The target is a STAS domain-containing protein, possibly a single domain of a longer chain. The site is a patch of strands and adjoining loops that mixes hydrophobic and charged side chains.

Target sequence: MEIRTLFDEVPYEFALEGRLDTNTAPQLEDFVGDLYAQAVSDIVVDMKKCDFVSSAGLRVIVAMQKRASSSNGSLVFRHVQDEVMDVFQMTGFDKILTFV

Starting nanobody (VHH): QVQLVESGGGLVQSGDSLRLSCTASGRNPNFYVMGWYRQAPGKRRELVADITSAGETYYADSVKGRFTISRDNTKDTVYLQMNSLKPEDTAVYYCNAYGFRLKTLYWGKGTQVTVSS

Co-folded model of the target and the binder:
């Protein structure tokens, strides 16, 4: 999975490219951990090229949402593919995440 | 509060053009992104096109080359020029907008577009 920075100011915008699964979820977790260490509070995640999200990936996304809520920051997702949106809907996360 | 008001929908024939507009009323918060979604009966709402405040555009594959999104930041207005309309473009078209100041996703009430064959 590739994590590609699209805009590194406000908001911080990056793309997920490939599969967000058990093997790649730690990569996203480490990446956003570095953003939080830099006090980044407004995050846009572009998912146009992300075609799969596992339960491990969902746990990282939930943690990102909890961090955004607790720090009065923003987390928004863009261009989520139908198959991945189905996963969010089946797990109820579509009701707590913001899609623009 | 902010309200989004769409206009420009209607009944047209296949091959015709329409121009939708959507204006944010109330306080003008400089939205990060404004966009157009559509929903046909029995189908899920789908993104048609969006445009950021920096002018970056996105189009669904089904409308590329036929639809053009544009934005007037001085009027908080987004436009959708729809050319070469097809019956499968028939839907209610919704405007939306998001900005990091208000941290709220706003939706319009929708405007009907009907394309007859």
């Amino acid at each position: 999975m590739e994590i590609r920075t699209l805009f590194d100011e406000v908001p911080y915008e990056f793309a997920l490219e490939g599969r967000l699964d058990t093997n790649t979820a730690p990569q996203l977790e480490d990446f956003v951990g570095d953003l939080y260490a830099q006090a980044v509070s407004d995050i846009v995640v572009d998912m146009k090229k992300c075609d799969f999200v596992s339960s491990a990936g969902l746990r990282v996304i939930v943690a990102m949402q909890k961090r955004a809520s607790s720090s009065n920051g923003s987390l928004v997702f863009r261009h989520v593919q139908d198959e991945v949106m189905d996963v969010f809907q089946m797990t109820g996360f579509d009701k707590i995440l913001t899609f623009v | 509060q902010v309200q989004l008001v769409e206009s420009g929908g209607g009944l047209v024939q296949s091959g015709d053009s329409l121009r939708l507009s959507c204006t944010a009323s109330g306080r003008n918060p400089n939205f990060y992104v404004m966009g157009w979604y559509r929903q046909a009966p029995g189908k899920r709402r789908e993104l048609v096109a969006d445009i950021t405040s920096a002018g970056e555009t996105y189009y669904a594959d089904s409308v590329k080359g036929r639809f053009t999104i544009s934005r007037d930041n001085t009027k908080d207005t987004v436009y959708l020029q729809m050319n070469s309309l097809k019956p499968e473009d028939t839907a209610v078209y919704y405007c939306n907008a998001y900005g990091f100041r208000l941290k709220t996703l706003y939706w319009g009430k929708g405007t009907q577009v009907t394309v007859s064959s």

Numbering runs sequentially along each chain, without an antibody scheme. The site includes the target's strand residues F7, E13, D42, V44, S74, V76 and R78, and loop residues V10, P11, K48, G73, H79 and V100. Every swap is in the binder, and each mutant is compared with the parent, the best design so far. All structures and outcomes are computed predictions, judged at the interface, and none is measured.

## Mutant 1: K103->D

In CDR3, K103 rests against the target's G73. The mutant is a far poorer predicted binder, with no reliable placement on the target. The new carboxylate may be repelled by the target's nearby D42.

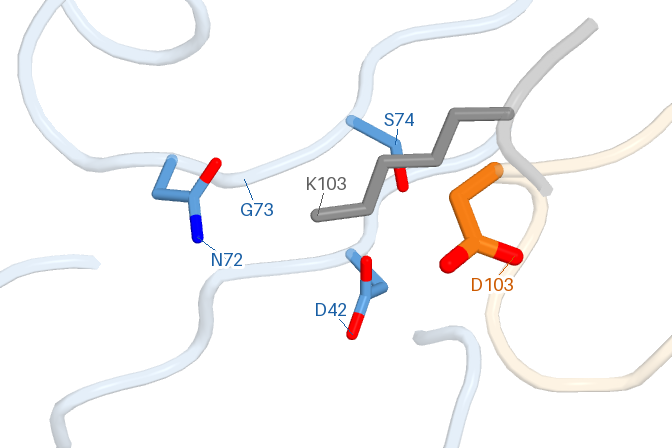
K103->D beside target D42, N72, G73 and S74, with the old side chain gray, the new one orange and target residues blue. In every panel, a dashed line is a polar contact in that particular model; a bond that most other predictions lack is treated as absent in the text.

## Mutant 2: Y58->E + Y98->D

Y58 in CDR2 lies against target K48 and H79, while Y98 in CDR3 covers target V76, T98 and V100. Together the swaps give a much poorer predicted binder that finds no dependable pose. Trading aromatic rings for acids probably costs packing, though neither swap can be blamed alone.

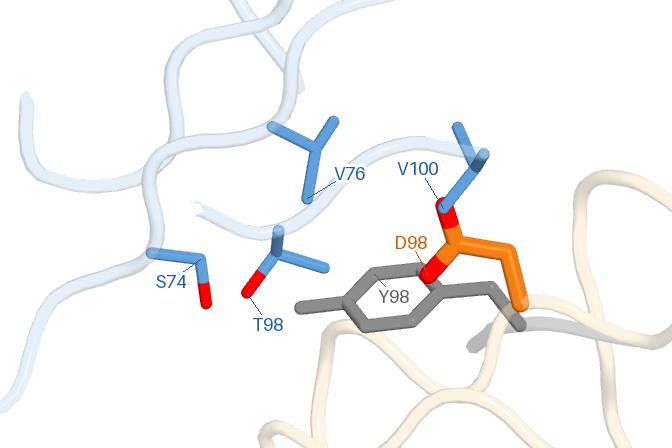
Y98->D, overlaid on the parent's pose, with target S74, V76, T98 and V100.

## Mutant 3: Y32->E + Y58->T

Y32 in CDR1 contacts target P11 and V44 and hydrogen-bonds to E13; Y58 meets target K48 and H79. This is a far poorer predicted binder, and its placement is uncertain. Both rings are gone, and E32 would face the target's acidic E13, so either swap could be responsible.

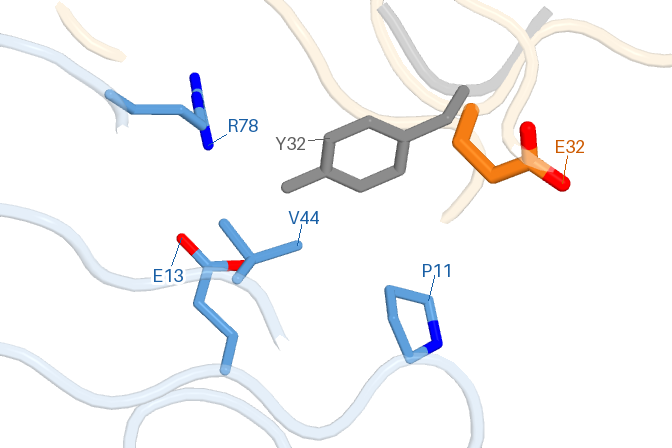
Y32->E with target P11, E13, V44 and R78.

## Mutant 4: Y58->F

This swap removes only the hydroxyl from the ring lying against target K48 and H79. Predicted binding is about the same, and the parent stays. F58 keeps both contacts, suggesting that the ring does the work.

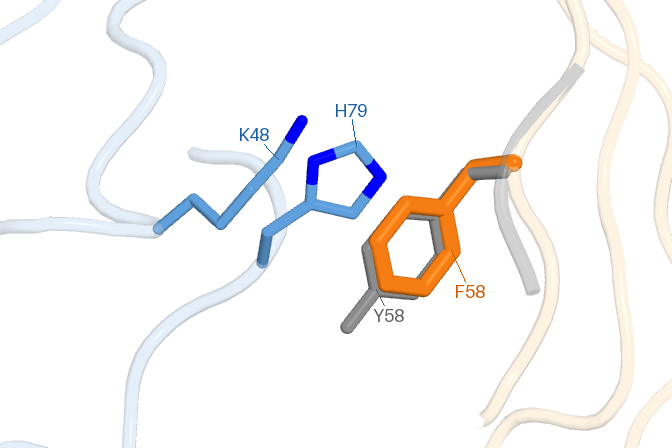
Y58->F with target K48 and H79.

## Mutant 5: F100->V

The binder's F100, in CDR3, spreads across target P11, D42, V44, S74 and V76. Valine makes a better predicted binder, which becomes the parent. It retains only P11 and D42, but binder Y32 gains target F7, D50 gains H79, and K103 gains S74. The compact side chain may let the rest of the nanobody settle closer.

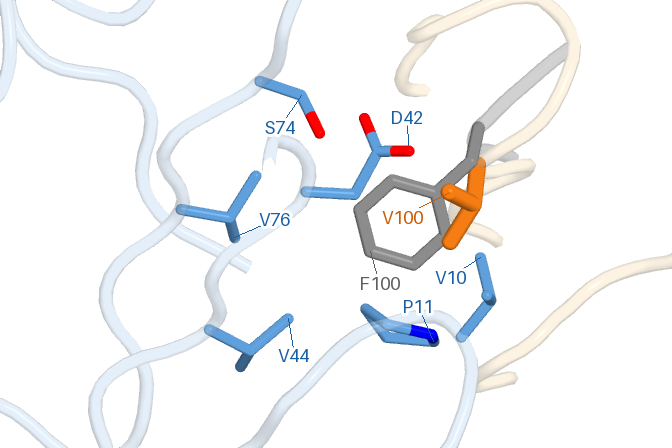
F100->V with target V10, P11, D42, V44, S74 and V76.

## Mutant 6: Y32->F

Y32 now touches target F7, P11 and E13, still hydrogen-bonding to E13. The mutant is a poorer predicted binder and is dropped. F32 contacts target P11 and V44 but loses F7 and E13. Unlike the hydroxyl at 58, this one has a partner, and it probably holds the ring in place.

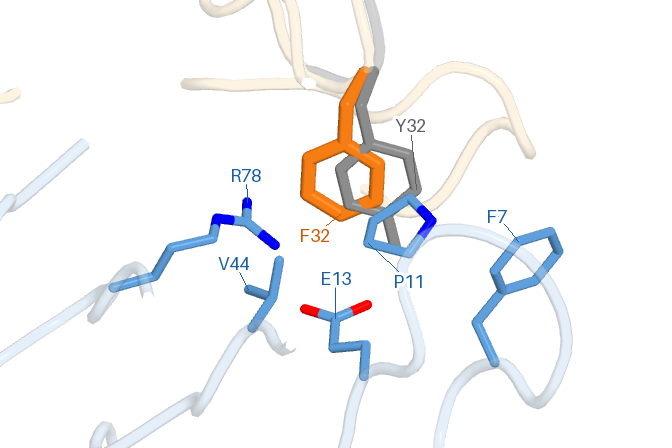
Y32->F with target F7, P11, E13, V44 and R78.

## Mutant 7: T52->Q + K103->H

T52 in CDR2 only grazes target R78, and K103 lies along target G73 and S74. The pair is a comparable predicted binder, so the parent stays. Q52 brushes target F7 and R78. H103 keeps the lysine's contacts and hydrogen-bonds to target D42 and the G73 backbone. These bonds bring no net gain, perhaps because exposed polar groups already bond well with water.

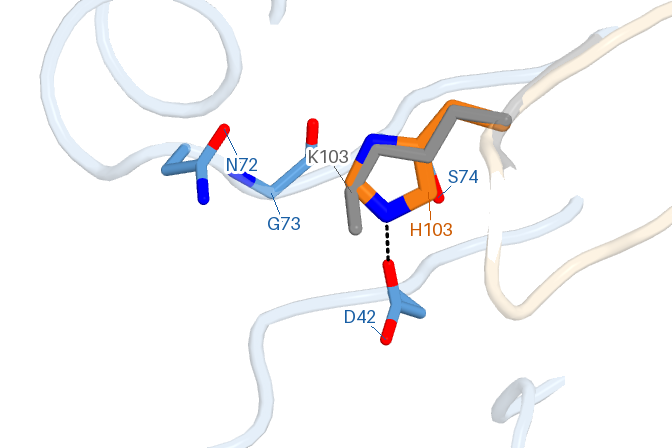
K103->H with target D42, N72, G73 and S74.

## Mutant 8: V100->L

The binder's V100 sits against target P11 and D42. With leucine, the design is a far poorer predicted binder. L100 keeps only P11, binder Y32 loses its packing with target F7 and E13, and D50 loses its packing with H79. Binder E56 also comes close to the like-charged target E13. Leucine's shape seems to shift the whole interface; size alone is an unlikely cause, since the larger phenylalanine was accommodated.

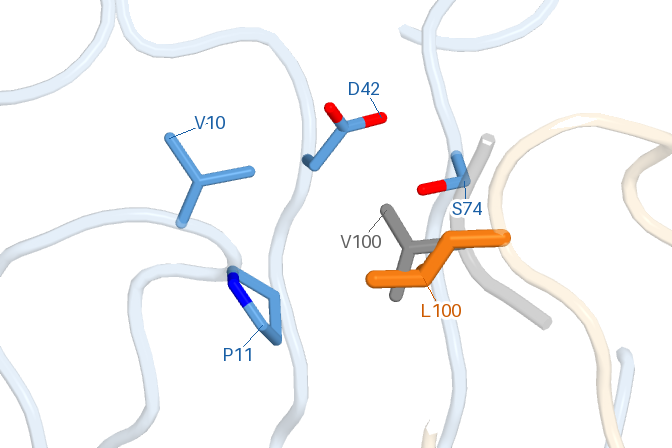
V100->L with target V10, P11, D42 and S74.

## Mutant 9: D50->R + Y58->F

D50 in CDR2 forms a salt bridge with target R78 and both touches and hydrogen-bonds to H79. Y58 lies against target K48 and H79. The result is a much poorer predicted binder without a trustworthy pose. Y58->F was neutral earlier, so the likely cause is R50, which puts a positive charge opposite target R78.

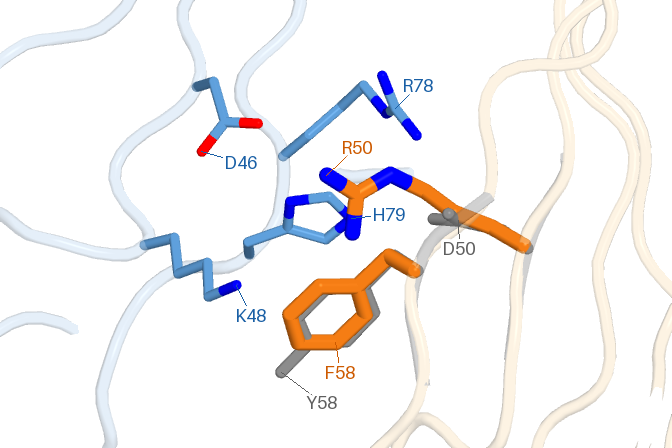
D50->R + Y58->F, overlaid on the parent's pose, with target D46, K48, R78 and H79.

## Mutant 10: Y32->S + V100->D

Y32 contacts target F7, P11 and E13, and binder V100 contacts target P11 and D42. This mutant is a far poorer predicted binder and cannot be placed reliably. Serine is probably too short to replace the ring, and aspartate would sit beside the target's acidic D42. Their separate effects are unresolved.

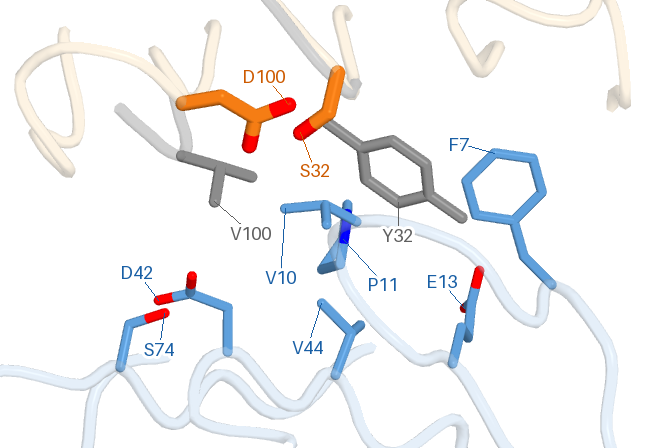
Y32->S + V100->D, overlaid on the parent's pose, with target F7, V10, P11, E13, D42, V44 and S74.

## Mutant 11: V33->I + T104->S

V33 in CDR1 touches the target's V100, while T104 in CDR3 has no consistent target contact. The mutant is a better predicted binder, and both swaps carry forward. I33 keeps its contact and also reaches target R78, binder A54 gains target F7, and S104 still has no regular partner. Isoleucine's extra carbon may fill a gap, but neither swap is tested alone.

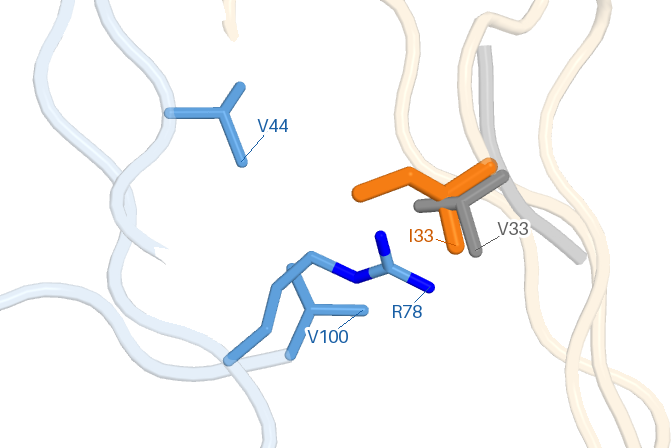
V33->I with target V44, R78 and V100.

## Mutant 12: Y58->F

In the new parent, Y58 still meets target K48 and H79. The mutant is neither a better nor a poorer predicted binder and is not kept. F58 preserves both contacts, although binder D50 loses its packing with H79. The hydroxyl again looks dispensable.

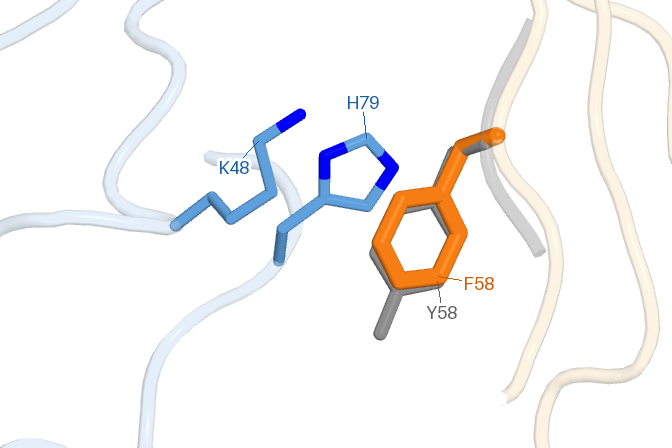
Y58->F with target K48 and H79.

## Mutant 13: Y32->K + Y58->F

Y32 now contacts target F7, P11, E13 and V44, with its hydrogen bond to E13; Y58 contacts target K48 and H79. A far poorer predicted binder results, with no settled pose. Y58->F alone is neutral in this parent, which points to K32. Lysine could pair with E13, but probably cannot replace a ring among hydrophobic neighbors.

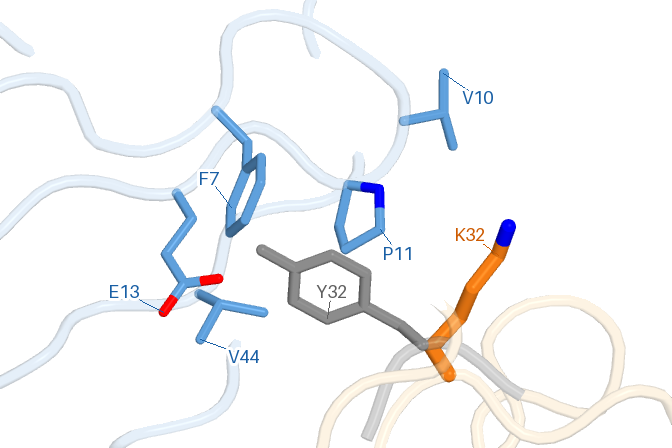
Y32->K with target F7, V10, P11, E13 and V44.

## Mutant 14: Y58->E + Y98->W

Y58 rests on target K48 and H79, and Y98 on target V76 and V100. The combination is a much poorer predicted binder whose position is unreliable. Losing the ring at 58 or adding bulk at 98 could be responsible; this mutant alone cannot distinguish them.

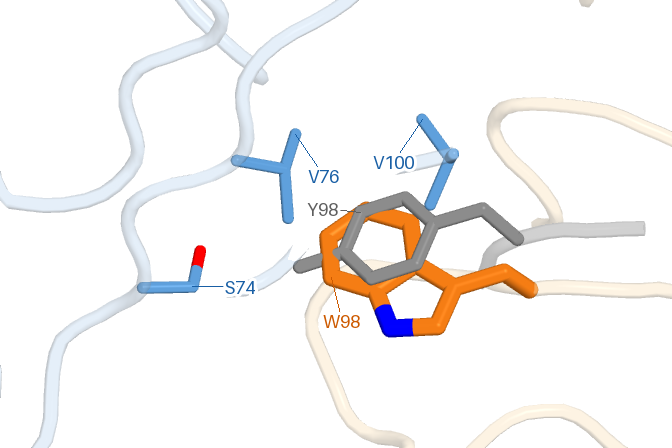
Y98->W with target S74, V76 and V100.

## Mutant 15: Y58->F + Y98->W

The same tyrosines change, Y58 from its place against target K48 and H79, and Y98 from target V76 and V100. This pair gives a better predicted binder and becomes the parent. F58 keeps its contacts, while W98 keeps the tyrosine's and adds target P11, V44 and S74. Binder V100 gains target V10. K103 forms a salt bridge with target D42, giving up packing with G73 and S74 and a hydrogen bond to the N72 backbone.

Since Y58->F alone is neutral, the gain likely comes from tryptophan covering more hydrophobic surface. The comparison also implicates E58 in mutant 14: even beside target K48, an acid appears to be no substitute for a ring.

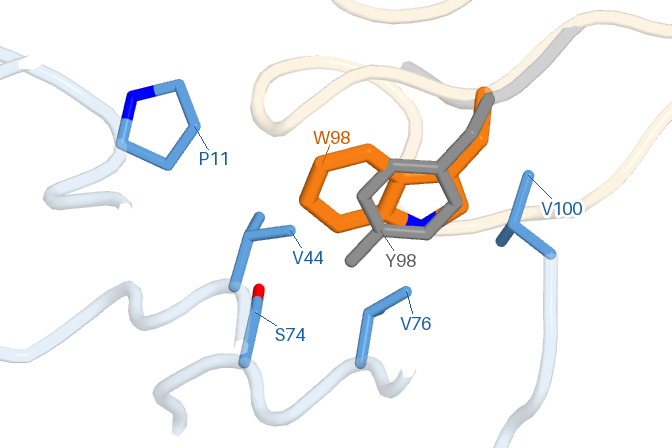
Y98->W with target P11, V44, S74, V76 and V100.

## Mutant 16: T52->N

T52 makes only glancing contact with target E13 and R78. Asparagine yields a poorer predicted binder, so the parent stays. N52 grazes the same residues, which does not explain the drop. Farther away, binder K103 trades its salt bridge with target D42 for a hydrogen bond to the N72 backbone, which may contribute.

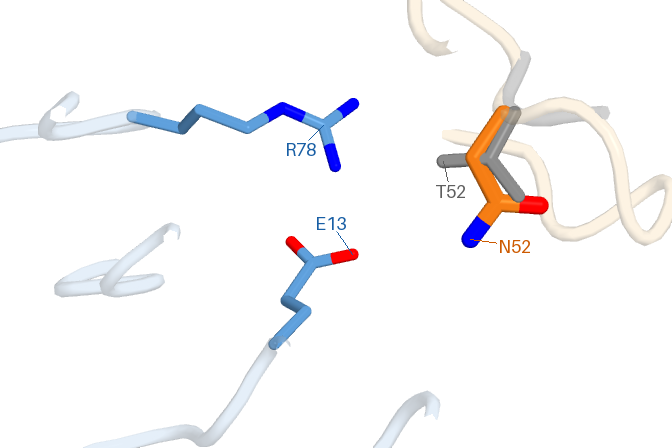
T52->N with target E13 and R78.

## Mutant 17: Y32->A + V100->I

Y32 contacts target F7, P11, E13 and V44, and binder V100 touches target V10, P11 and D42. The mutant is a far poorer predicted binder and is dropped. A32 retains only P11, I100 loses V10, and W98 loses target V44, while K103 returns to target G73 and S74. Removing the tyrosine and its hydrogen bond plausibly hurts, but isoleucine's share is unknown.

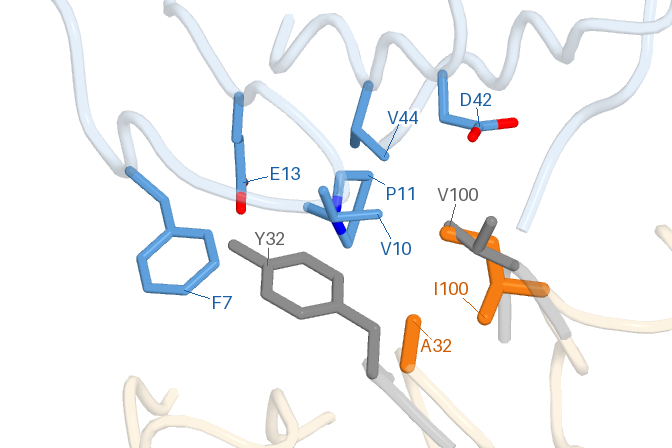
Y32->A + V100->I with target F7, V10, P11, E13, D42 and V44.

## What this target wants

The best design is mutant 15, carrying V33->I + Y58->F + Y98->W + F100->V + T104->S. It is a far better predicted binder than the start, with a confidently modelled interface.

Final sequence: QVQLVESGGGLVQSGDSLRLSCTASGRNPNFYIMGWYRQAPGKRRELVADITSAGETFYADSVKGRFTISRDNTKDTVYLQMNSLKPEDTAVYYCNAWGVRLKSLYWGKGTQVTVSS

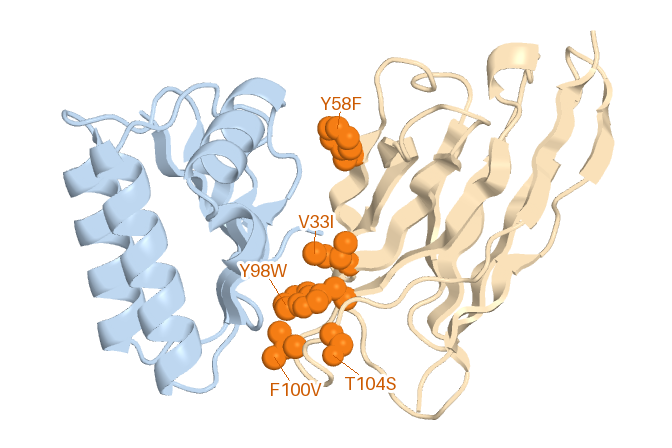
The final complex, with the target pale blue, the binder pale orange and side chains that differ from the start as orange spheres.

The predictions favor aromatic rings at binder positions 32, 58 and 98. Tyrosine suits 32, covering target F7, P11 and V44 while bonding to E13. Tryptophan suits 98, spanning target P11, V44, V76 and V100. Either tyrosine or phenylalanine serves at 58, against target K48 and H79. Compact valine is preferred at binder position 100, and isoleucine fits at 33, although its benefit is seen only alongside S104.

Around this core, the predictions favor complementary charges: binder D50 opposite target R78, and binder K103 near target D42. They argue against reversing those charges, replacing the rings with small or charged residues, removing the Y32 hydroxyl, or placing leucine at 100 or asparagine at 52.